The target was a bacterial DUF5680 domain-containing protein. Its modelled binding site spanned several β-strands, an adjacent helix and nearby loops.

Target sequence: MRTFAHRLPPSCRTRQLEYRDGLFFYRGVYVGMGYFVGQEIVYYEDQPGWSMSYAGGVVPAISNRVEIGTIYIFLRMALRHVPADQPYRGPQLFRDGLYLYTNHSQGTLDDFSGHEIIACDQHKVYELQYAGGFLR

The binder was a nanobody, and the starting design had no reliably predicted binding pose.

Starting sequence: QVQLVETGGGLVQAGGSLRLSCATSGFTFSDFDMGWYRQAPGKERELVASINSDGITYYADSVKGRFTISRDNAKNTISLEMNSLKPDDTAVYYCNILLPFGRPGFNWGQGTQVTVSS

Predicted starting complex, target first:
């Protein structure tokens, strides 16, 4: 069964960022590279208060590292256009060159789900699902 | 505790220039992406420029070619050089960290007022 081990990607590590400001504590954790899953948690007075979970990434047909990197550079650009009333992912629409980001969400900050897609020249190259809200 | 102190605002005639500065403390500055936001009266706060921890920059279309963001990891500061200012640039300007996926930090500084007269 050695062939199963050779099917795994060469590195699959957890990425983590923590940020504390006053009574708020943010923790973001995700694992994967081309495809990834992750979670953000916001704590208030050291109690978990809000979270978002997500899963997705670059479509399986794209395995070239440079191409994957370009898609994620564009994603970061799009996410910088986050609307004030839906601050958990990106805008409904963002375009730069041949790349188009779209985001379809339901609900509000307290209970939401959504689906974002990146297309390059009208072909889907990235897709991610997310959901979250206030914790109780 | 995180602190963000914006300075350098003022009253300037259209076509003029200003340089804003943001002094930060209370976090490991070099680990975080940073951004400049602005908020005009009656409008939502908008990101106008950002700079990643690795130096990659982003600019809103409304300021591209006129504004330049920079960072100094040794001094824990970011700056915004604003040229060819227009009355539409009138706003309170704020700096903040950018959490993963572009979201700002939880708290804001006092900001610095930029007023561009015609």
């Amino acid at each position: 069964m050695r062939t199963f081990a050779h099917r795994l990607p060469p590195s699959c590590r957890t990425r983590q960022l923590e940020y504390r400001d006053g009574l708020f504590f943010y923790r973001g954790v995700y694992v994967g590279m081309g495809y990834f899953v992750g979670q953000e948690i916001v704590y208030y007075e050291d109690q978990p208060g809000w979270s978002m979970s997500y899963a997705g990434g670059v479509v399986p047909a794209i395995s070239n590292r440079v191409e994957i990197g370009t898609i994620y550079i564009f994603l970061r650009m799009a996410l910088r256009h986050v609307p004030a009333d839906q601050p958990y992912r990106g805008p409904q629409l963002f375009r730069d060159g041949l790349y188009l980001y779209t985001n379809h969400s339901q609900g509000t900050l307290d209970d939401f789900s959504g689906h974002e897609i990146i297309a390059c020249d009208q072909h889907k190259v990235y897709e991610l699902q997310y959901a979250g809200g206030f914790l109780r | 505790q995180v602190q963000l102190v914006e300075t350098g605002g003022g009253l300037v005639q259209a076509g003029g220039s200003l340089r804003l500065s943001c002094a930060t403390s209370g976090f490991t500055f070099s680990d975080f992406d940073m951004g400049w936001y602005r908020q005009a009266p009656g409008k939502e706060r908008e990101l106008v420029a950002s700079i990643n921890s690795d130096g990659i920059t982003y600019y809103a279309d409304s300021v591209k070619g006129r504004f330049t963001i920079s960072r100094d990891n040794a001094k824990n500061t970011i700056s915004l050089e604003m040229n060819s200012l227009k009355p539409d640039d009138t706003a309170v300007y704020y700096c903040n960290i950018l959490l993963p996926f572009g979201r700002p930090g939880f708290n804001w500084g006092q900001g610095t007022q930029v007023t561009v007269s015609s």

All structures and outcomes described here came from computation, not measurement. Mutations always refer to the binder, and numbering is sequential along each chain rather than by an antibody scheme.

## Variant 1

The binder bearing N52Q and S53E in CDR2 and N107H in CDR3 was predicted to engage the target more tightly than the starting design. A defined pose emerged, with Gln52 hydrogen-bonding to target Arg76 and His107 to target Asp21, while Glu53 made no consistent contact. The contributions could not be separated, and all three mutations entered the current lead.

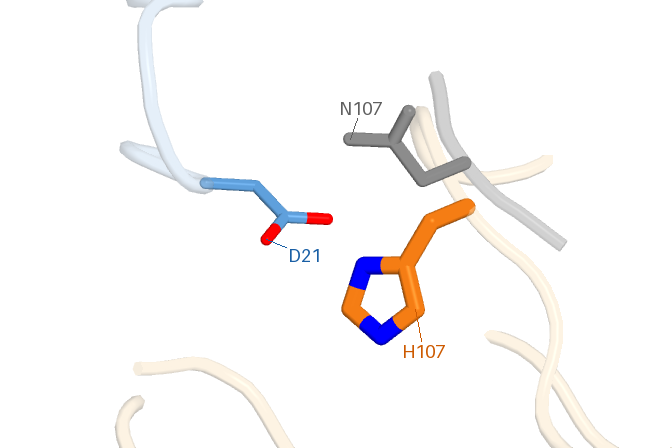
N107H beside target Asp21, with the old side chain gray, the new one orange and target residues blue. Dashes in these pictures mark polar contacts in a single prediction; the discussion ignores those that don't recur across predictions.

## Variant 2

F32L in CDR1, with L99I and F106L in CDR3, likely made a far poorer binder than the current lead. The original side chains had all packed against target Tyr19, with Phe32 also reaching Leu17, and Leu99 and Phe106 reaching Tyr26. No reliable pose remained, possibly because this hydrophobic patch was disturbed at several points at once.

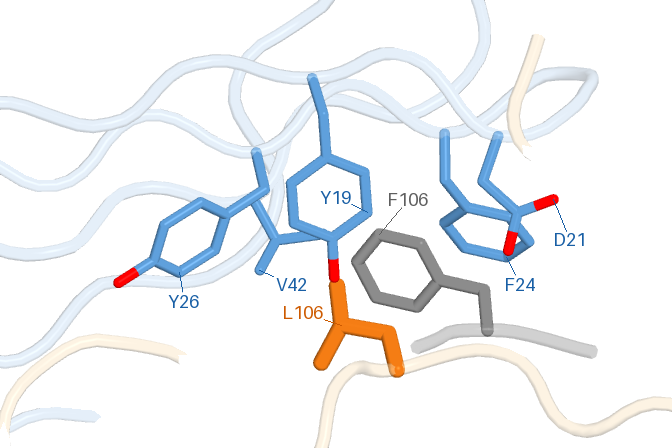
F106L with target Tyr19, Asp21, Phe24, Tyr26 and Val42.

## Variant 3

According to the model, F32E, S50T and F101L together sharply lowered affinity, leaving no dependable pose. Ser50 in CDR2 had hydrogen-bonded to target Arg80, and Phe101 in CDR3 had lain against target residues including Tyr54 and Leu79. Placing a charge where Phe32 had covered target Leu17 and Tyr19 was one plausible cause.

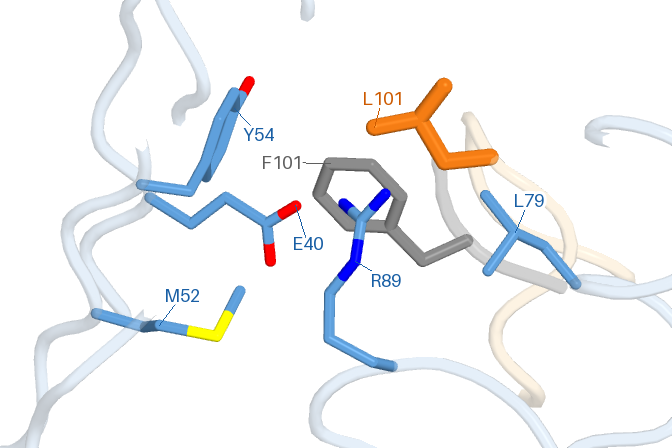
F101L with target Glu40, Met52, Tyr54, Leu79 and Arg89.

## Variant 4

P100F in CDR3 improved predicted binding and was carried forward. Proline had contacted target Leu17 and Tyr26, whereas phenylalanine lay across Arg15, Gln16, Leu17, Gly28, Val29 and Tyr30. Its broad ring probably suited a strand surface left open by the target's glycine. Binder Gln1 and Val2 also gained hydrogen bonds to target Asp21 and the Arg20 backbone, respectively.

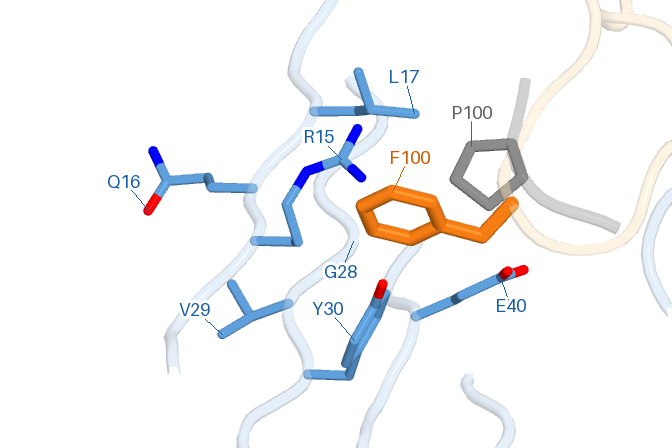
P100F with target Arg15 to Leu17 and Gly28 to Tyr30.

## Variant 5

Combining Q52D, F100P and F101H seemed to hurt predicted binding. Asp52 lost the glutamine's contact with target Arg76, and Pro100 returned to the smaller Leu17 and Tyr26 patch. His101 hydrogen-bonded to target Glu40 and Arg89, but the binder's N-terminal hydrogen bonds disappeared. Reversing the preceding gain at position 100 probably contributed.

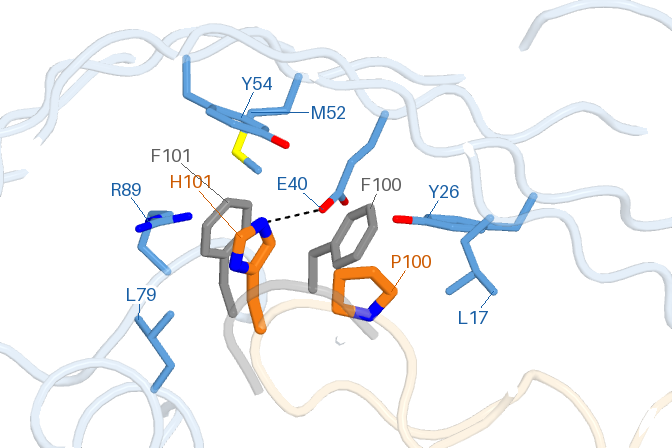
F100P and F101H with target residues including Leu17, Tyr26, Glu40 and Arg89.

## Variant 6

With L99I, G102D and R103W in CDR3, the nanobody was predicted to bind more loosely, in a different pose. Asp102 formed a salt bridge with target Arg80, but Ile99 lost the leucine's packing on Tyr19 and Tyr26. Trp103 settled against target Leu17, Glu18 and Tyr26, giving up the arginine's salt bridge to Glu40. The new contacts apparently did not repay these losses.

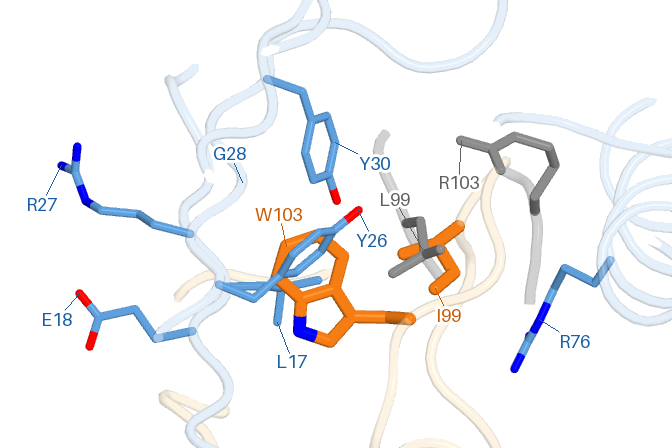
R103W and L99I near target Leu17, Glu18, Tyr26 and Arg76, with the old binder laid onto the new pose.

## Variant 7

The binder bearing D31I in CDR1 and G105A in CDR3 was predicted to engage the target far less tightly, with no reliable pose. Asp31 had only brushed target Arg15 and Leu17, and Gly105 had grazed Tyr19. Such sparse contacts did not explain so large a loss.

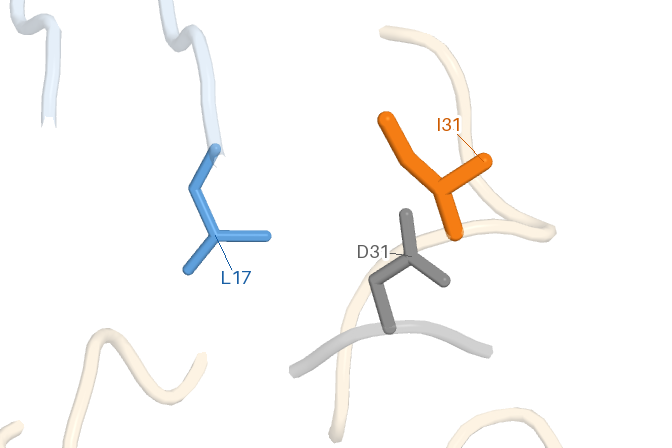
D31I beside target Leu17.

## Variant 8

F100V alone likely produced a much poorer binder than the current lead. Valine kept contact with target Leu17 and Tyr30 but no longer covered Arg15, Gln16, Gly28 or Val29. Hydrophobicity alone thus appeared insufficient here, the short, branched side chain lacking the ring's reach.

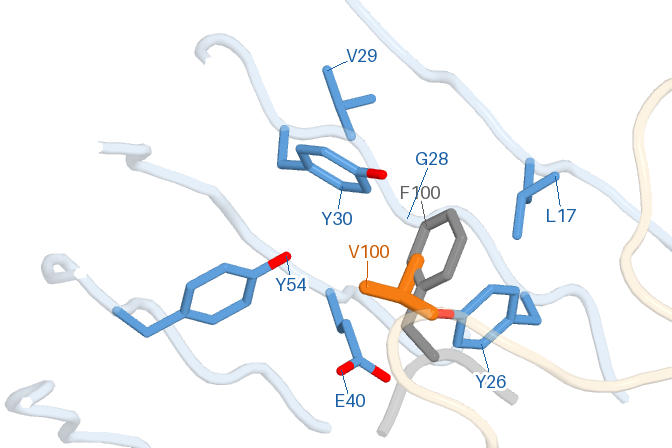
F100V with target residues including Leu17, Gly28, Val29 and Tyr30.

## Variant 9

In the model, L98A and F106K in CDR3 lowered affinity. Leu98 had made no consistent contact, and alanine only grazed target Leu17. Phe106 had packed on target Tyr19 and hydrogen-bonded to it through the backbone, whereas lysine merely skimmed Tyr19 and Pro87. Binder Val2 also lost its packing on target Asp21. Neither mutation could be blamed individually.

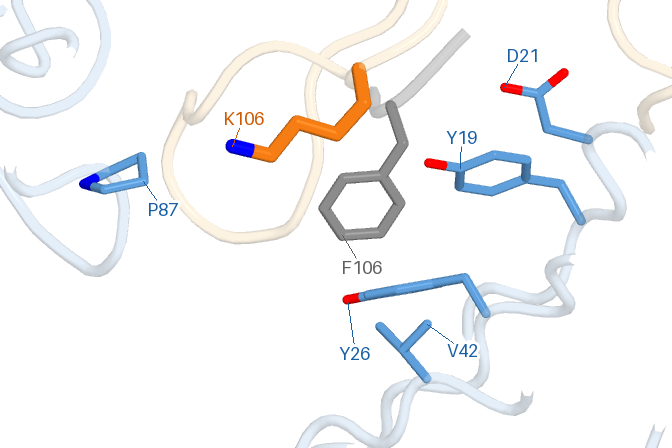
F106K with target Tyr19, Asp21, Tyr26, Val42 and Pro87.

## Variant 10

G102E weakened predicted binding. Glycine had lain close to target Leu79 and Arg80, but glutamate formed no salt bridge and only brushed Leu79 and Pro87. The pose shifted, exchanging the binder's N-terminal hydrogen bonds for other contacts, including a salt bridge from binder Asp31 to target Arg13. Glycine's small size or flexibility may have helped seat the loop.

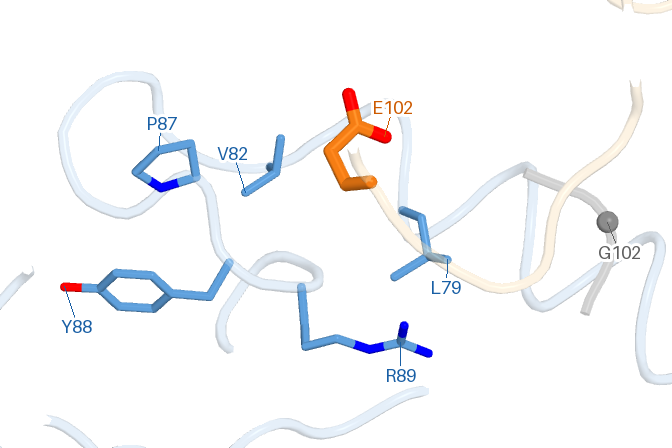
G102E near target Leu79, Pro87 and Arg89, with the old binder laid onto the new pose.

## Variant 11

Pairing F100D with G102E seemed to hurt predicted binding severely, and no credible pose was found. The loss exceeded that from G102E alone, suggesting that a small, charged aspartate was a poor substitute for the ring covering target Leu17, Gly28 and Val29.

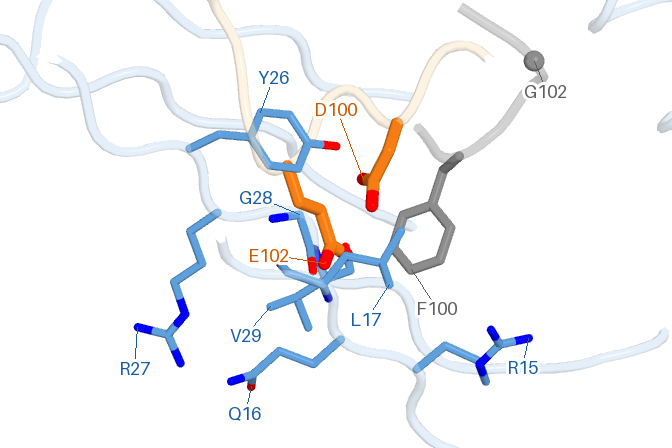
F100D and G102E with target Arg15 to Leu17 and Tyr26 to Val29, the variant laid onto the earlier design's pose.

## Variant 12

With F27I and M34L in CDR1 and L98E in CDR3, the nanobody was predicted to bind more tightly, and it became the current lead. Glu98 formed a salt bridge with target Arg80, where leucine had made no lasting contact. Ile27 lost a faint contact with target Tyr19, and position 34 still made none. The charge pairing was a plausible but unisolated source of the gain, which came despite binder Asp61 approaching the like-charged target Asp96.

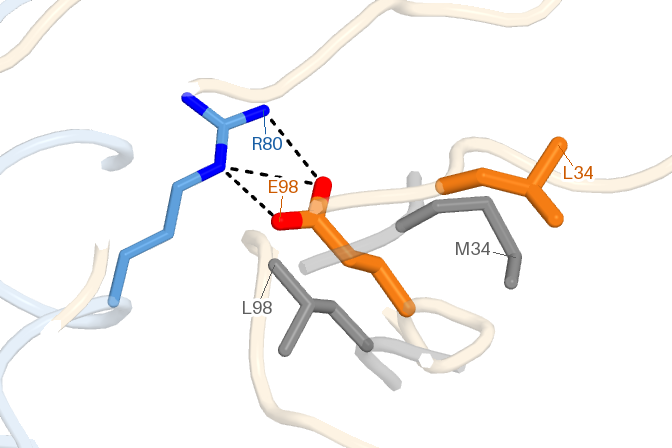
L98E and M34L, with target Arg80.

## Variant 13

The binder bearing D31M, F100V and G105Y was predicted to engage the target less tightly than the current lead, and docked differently. Val100 lay against target Tyr72 and Arg76, away from the strand surface phenylalanine had covered. Tyr105 packed on target Leu17 and Tyr19, and Met31 made a backbone hydrogen bond to Arg15. These additions apparently could not replace the ring at position 100.

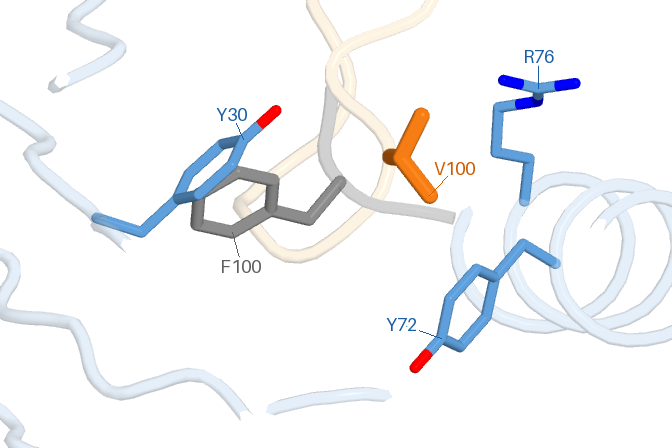
F100V with target Tyr30, Tyr72 and Arg76, the old binder laid onto the new pose.

## Variant 14

L99T, F100P and F101H likely gave a far poorer binder. Thr99 lost the leucine's packing on target Tyr19 and Tyr26, Pro100 retained only Tyr30, and His101 kept its aromatic neighbours but lost Leu79. The pose shifted, and binder Phe106 left target Tyr19. Stripping hydrophobic surface from consecutive CDR3 positions probably loosened the loop's hold.

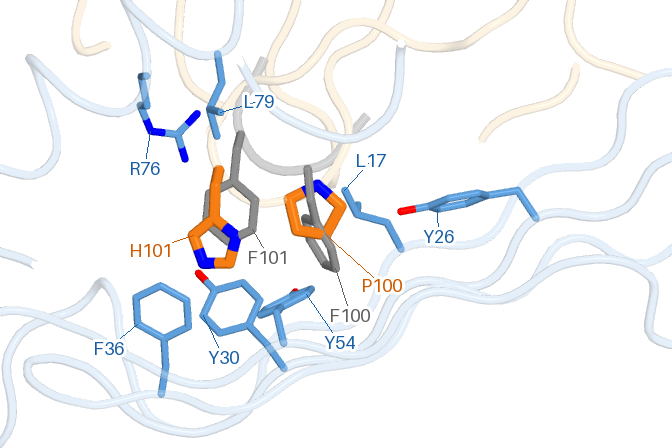
F101H and F100P with target residues including Tyr30, Phe36, Tyr54 and Leu79.

## Variant 15

According to the model, I97F and F100W in CDR3 lowered affinity. Phe97 packed on target Tyr19 as isoleucine had, and Trp100 covered the phenylalanine's patch except for Arg15. Binder Phe101 lost target Tyr30, and binder Gln1 lost its hydrogen bond to the Gly22 backbone. Extra bulk at either position may have unsettled the fit.

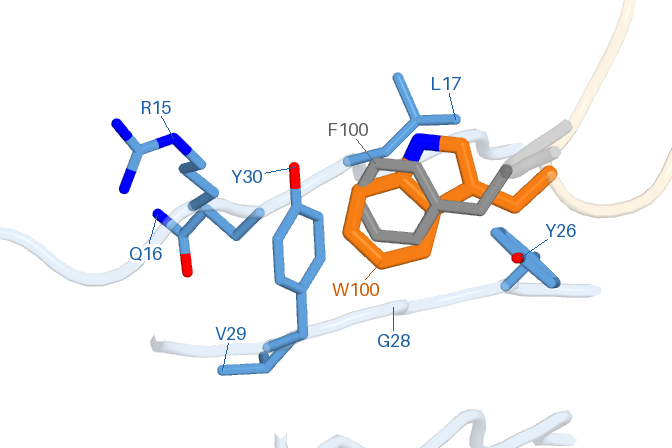
F100W with target Arg15 to Leu17 and Gly28 to Tyr30.

## Variant 16

F101H alone had essentially no effect on predicted binding and was not carried forward. Histidine kept the packing on target Tyr30 and Phe36 but lost Tyr54 and Leu79, while binder Phe106 shed several contacts. Position 101 therefore seemed tolerant of a polar ring, suggesting that the accompanying mutations drove the losses in variants 5 and 14.

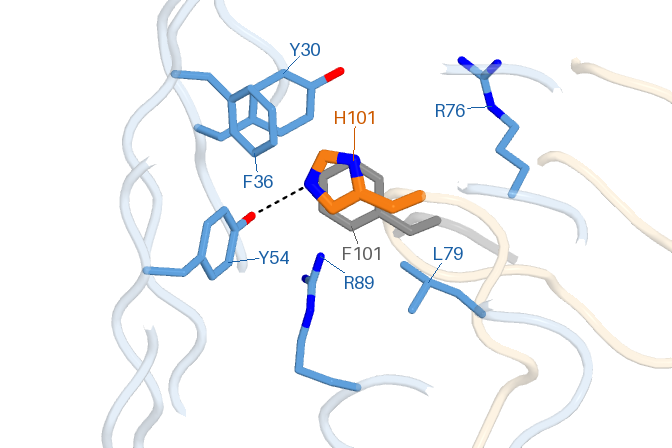
F101H with target residues including Tyr30, Phe36, Tyr54 and Leu79.

## Variant 17

The G105A and F106A pair seemed to help predicted binding and was retained. Both alanines only grazed target Tyr19, so the packing of Phe106 on Tyr19, Phe24, Tyr26 and Val42 was lost. Elsewhere, binder Asp33 and Glu53 gained salt bridges to target Arg15 and Arg13, respectively, and binder Asp31 gained a backbone hydrogen bond to Arg15. The unfavorable approach to target Asp96 also disappeared. The benefit may thus have been indirect, and Phe106 proved dispensable in this background.

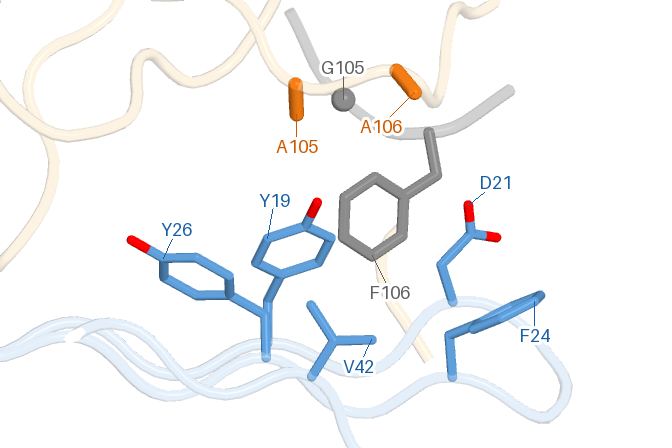
F106A and G105A with target Tyr19, Asp21, Phe24, Tyr26 and Val42.

## Final design and target preferences

Variant 17 was the best design overall, with a confidently modelled interface and far better predicted binding than the start. It carried F27I, M34L, N52Q, S53E, L98E, P100F, G105A, F106A and N107H.

Final sequence: QVQLVETGGGLVQAGGSLRLSCATSGITFSDFDLGWYRQAPGKERELVASIQEDGITYYADSVKGRFTISRDNAKNTISLEMNSLKPDDTAVYYCNIELFFGRPAAHWGQGTQVTVSS

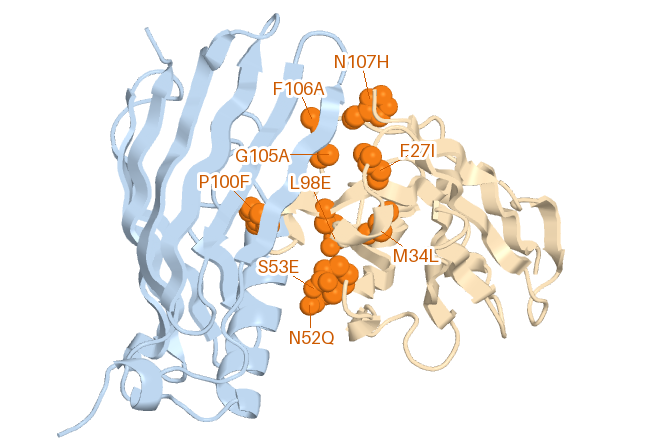
The final complex, with the target pale blue, the binder pale orange and side chains differing from the start as orange spheres.

The predictions favored a hydrophobic core laid across the target's strands. The clearest preference was for phenylalanine at binder position 100, covering target Arg15 to Leu17 and Gly28 to Tyr30. Binder Phe32 on target Leu17, Ile97 on Tyr19, and Leu99 on Tyr19 and Tyr26 extended this core, although they were changed only in combinations. Position 101 accepted either phenylalanine or histidine against target Tyr30 and Phe36.

Around the core, the favored design matched the target's charges. Binder Glu98 paired with target Arg80, Asp33 with Arg15 and Arg76, Glu53 with Arg13, and Arg103 with Glu40. Hydrogen bonds linked binder Gln52 to target Arg76, Ser50 to Arg80, and Gln1 and His107 to Asp21.

The predictions argued against smaller or charged residues at position 100 and against replacing Gly102 with an acid, despite the nearby target arginine. Combinations that altered Phe32 or Leu99, or enlarged positions 97 and 100 together, were also disfavored.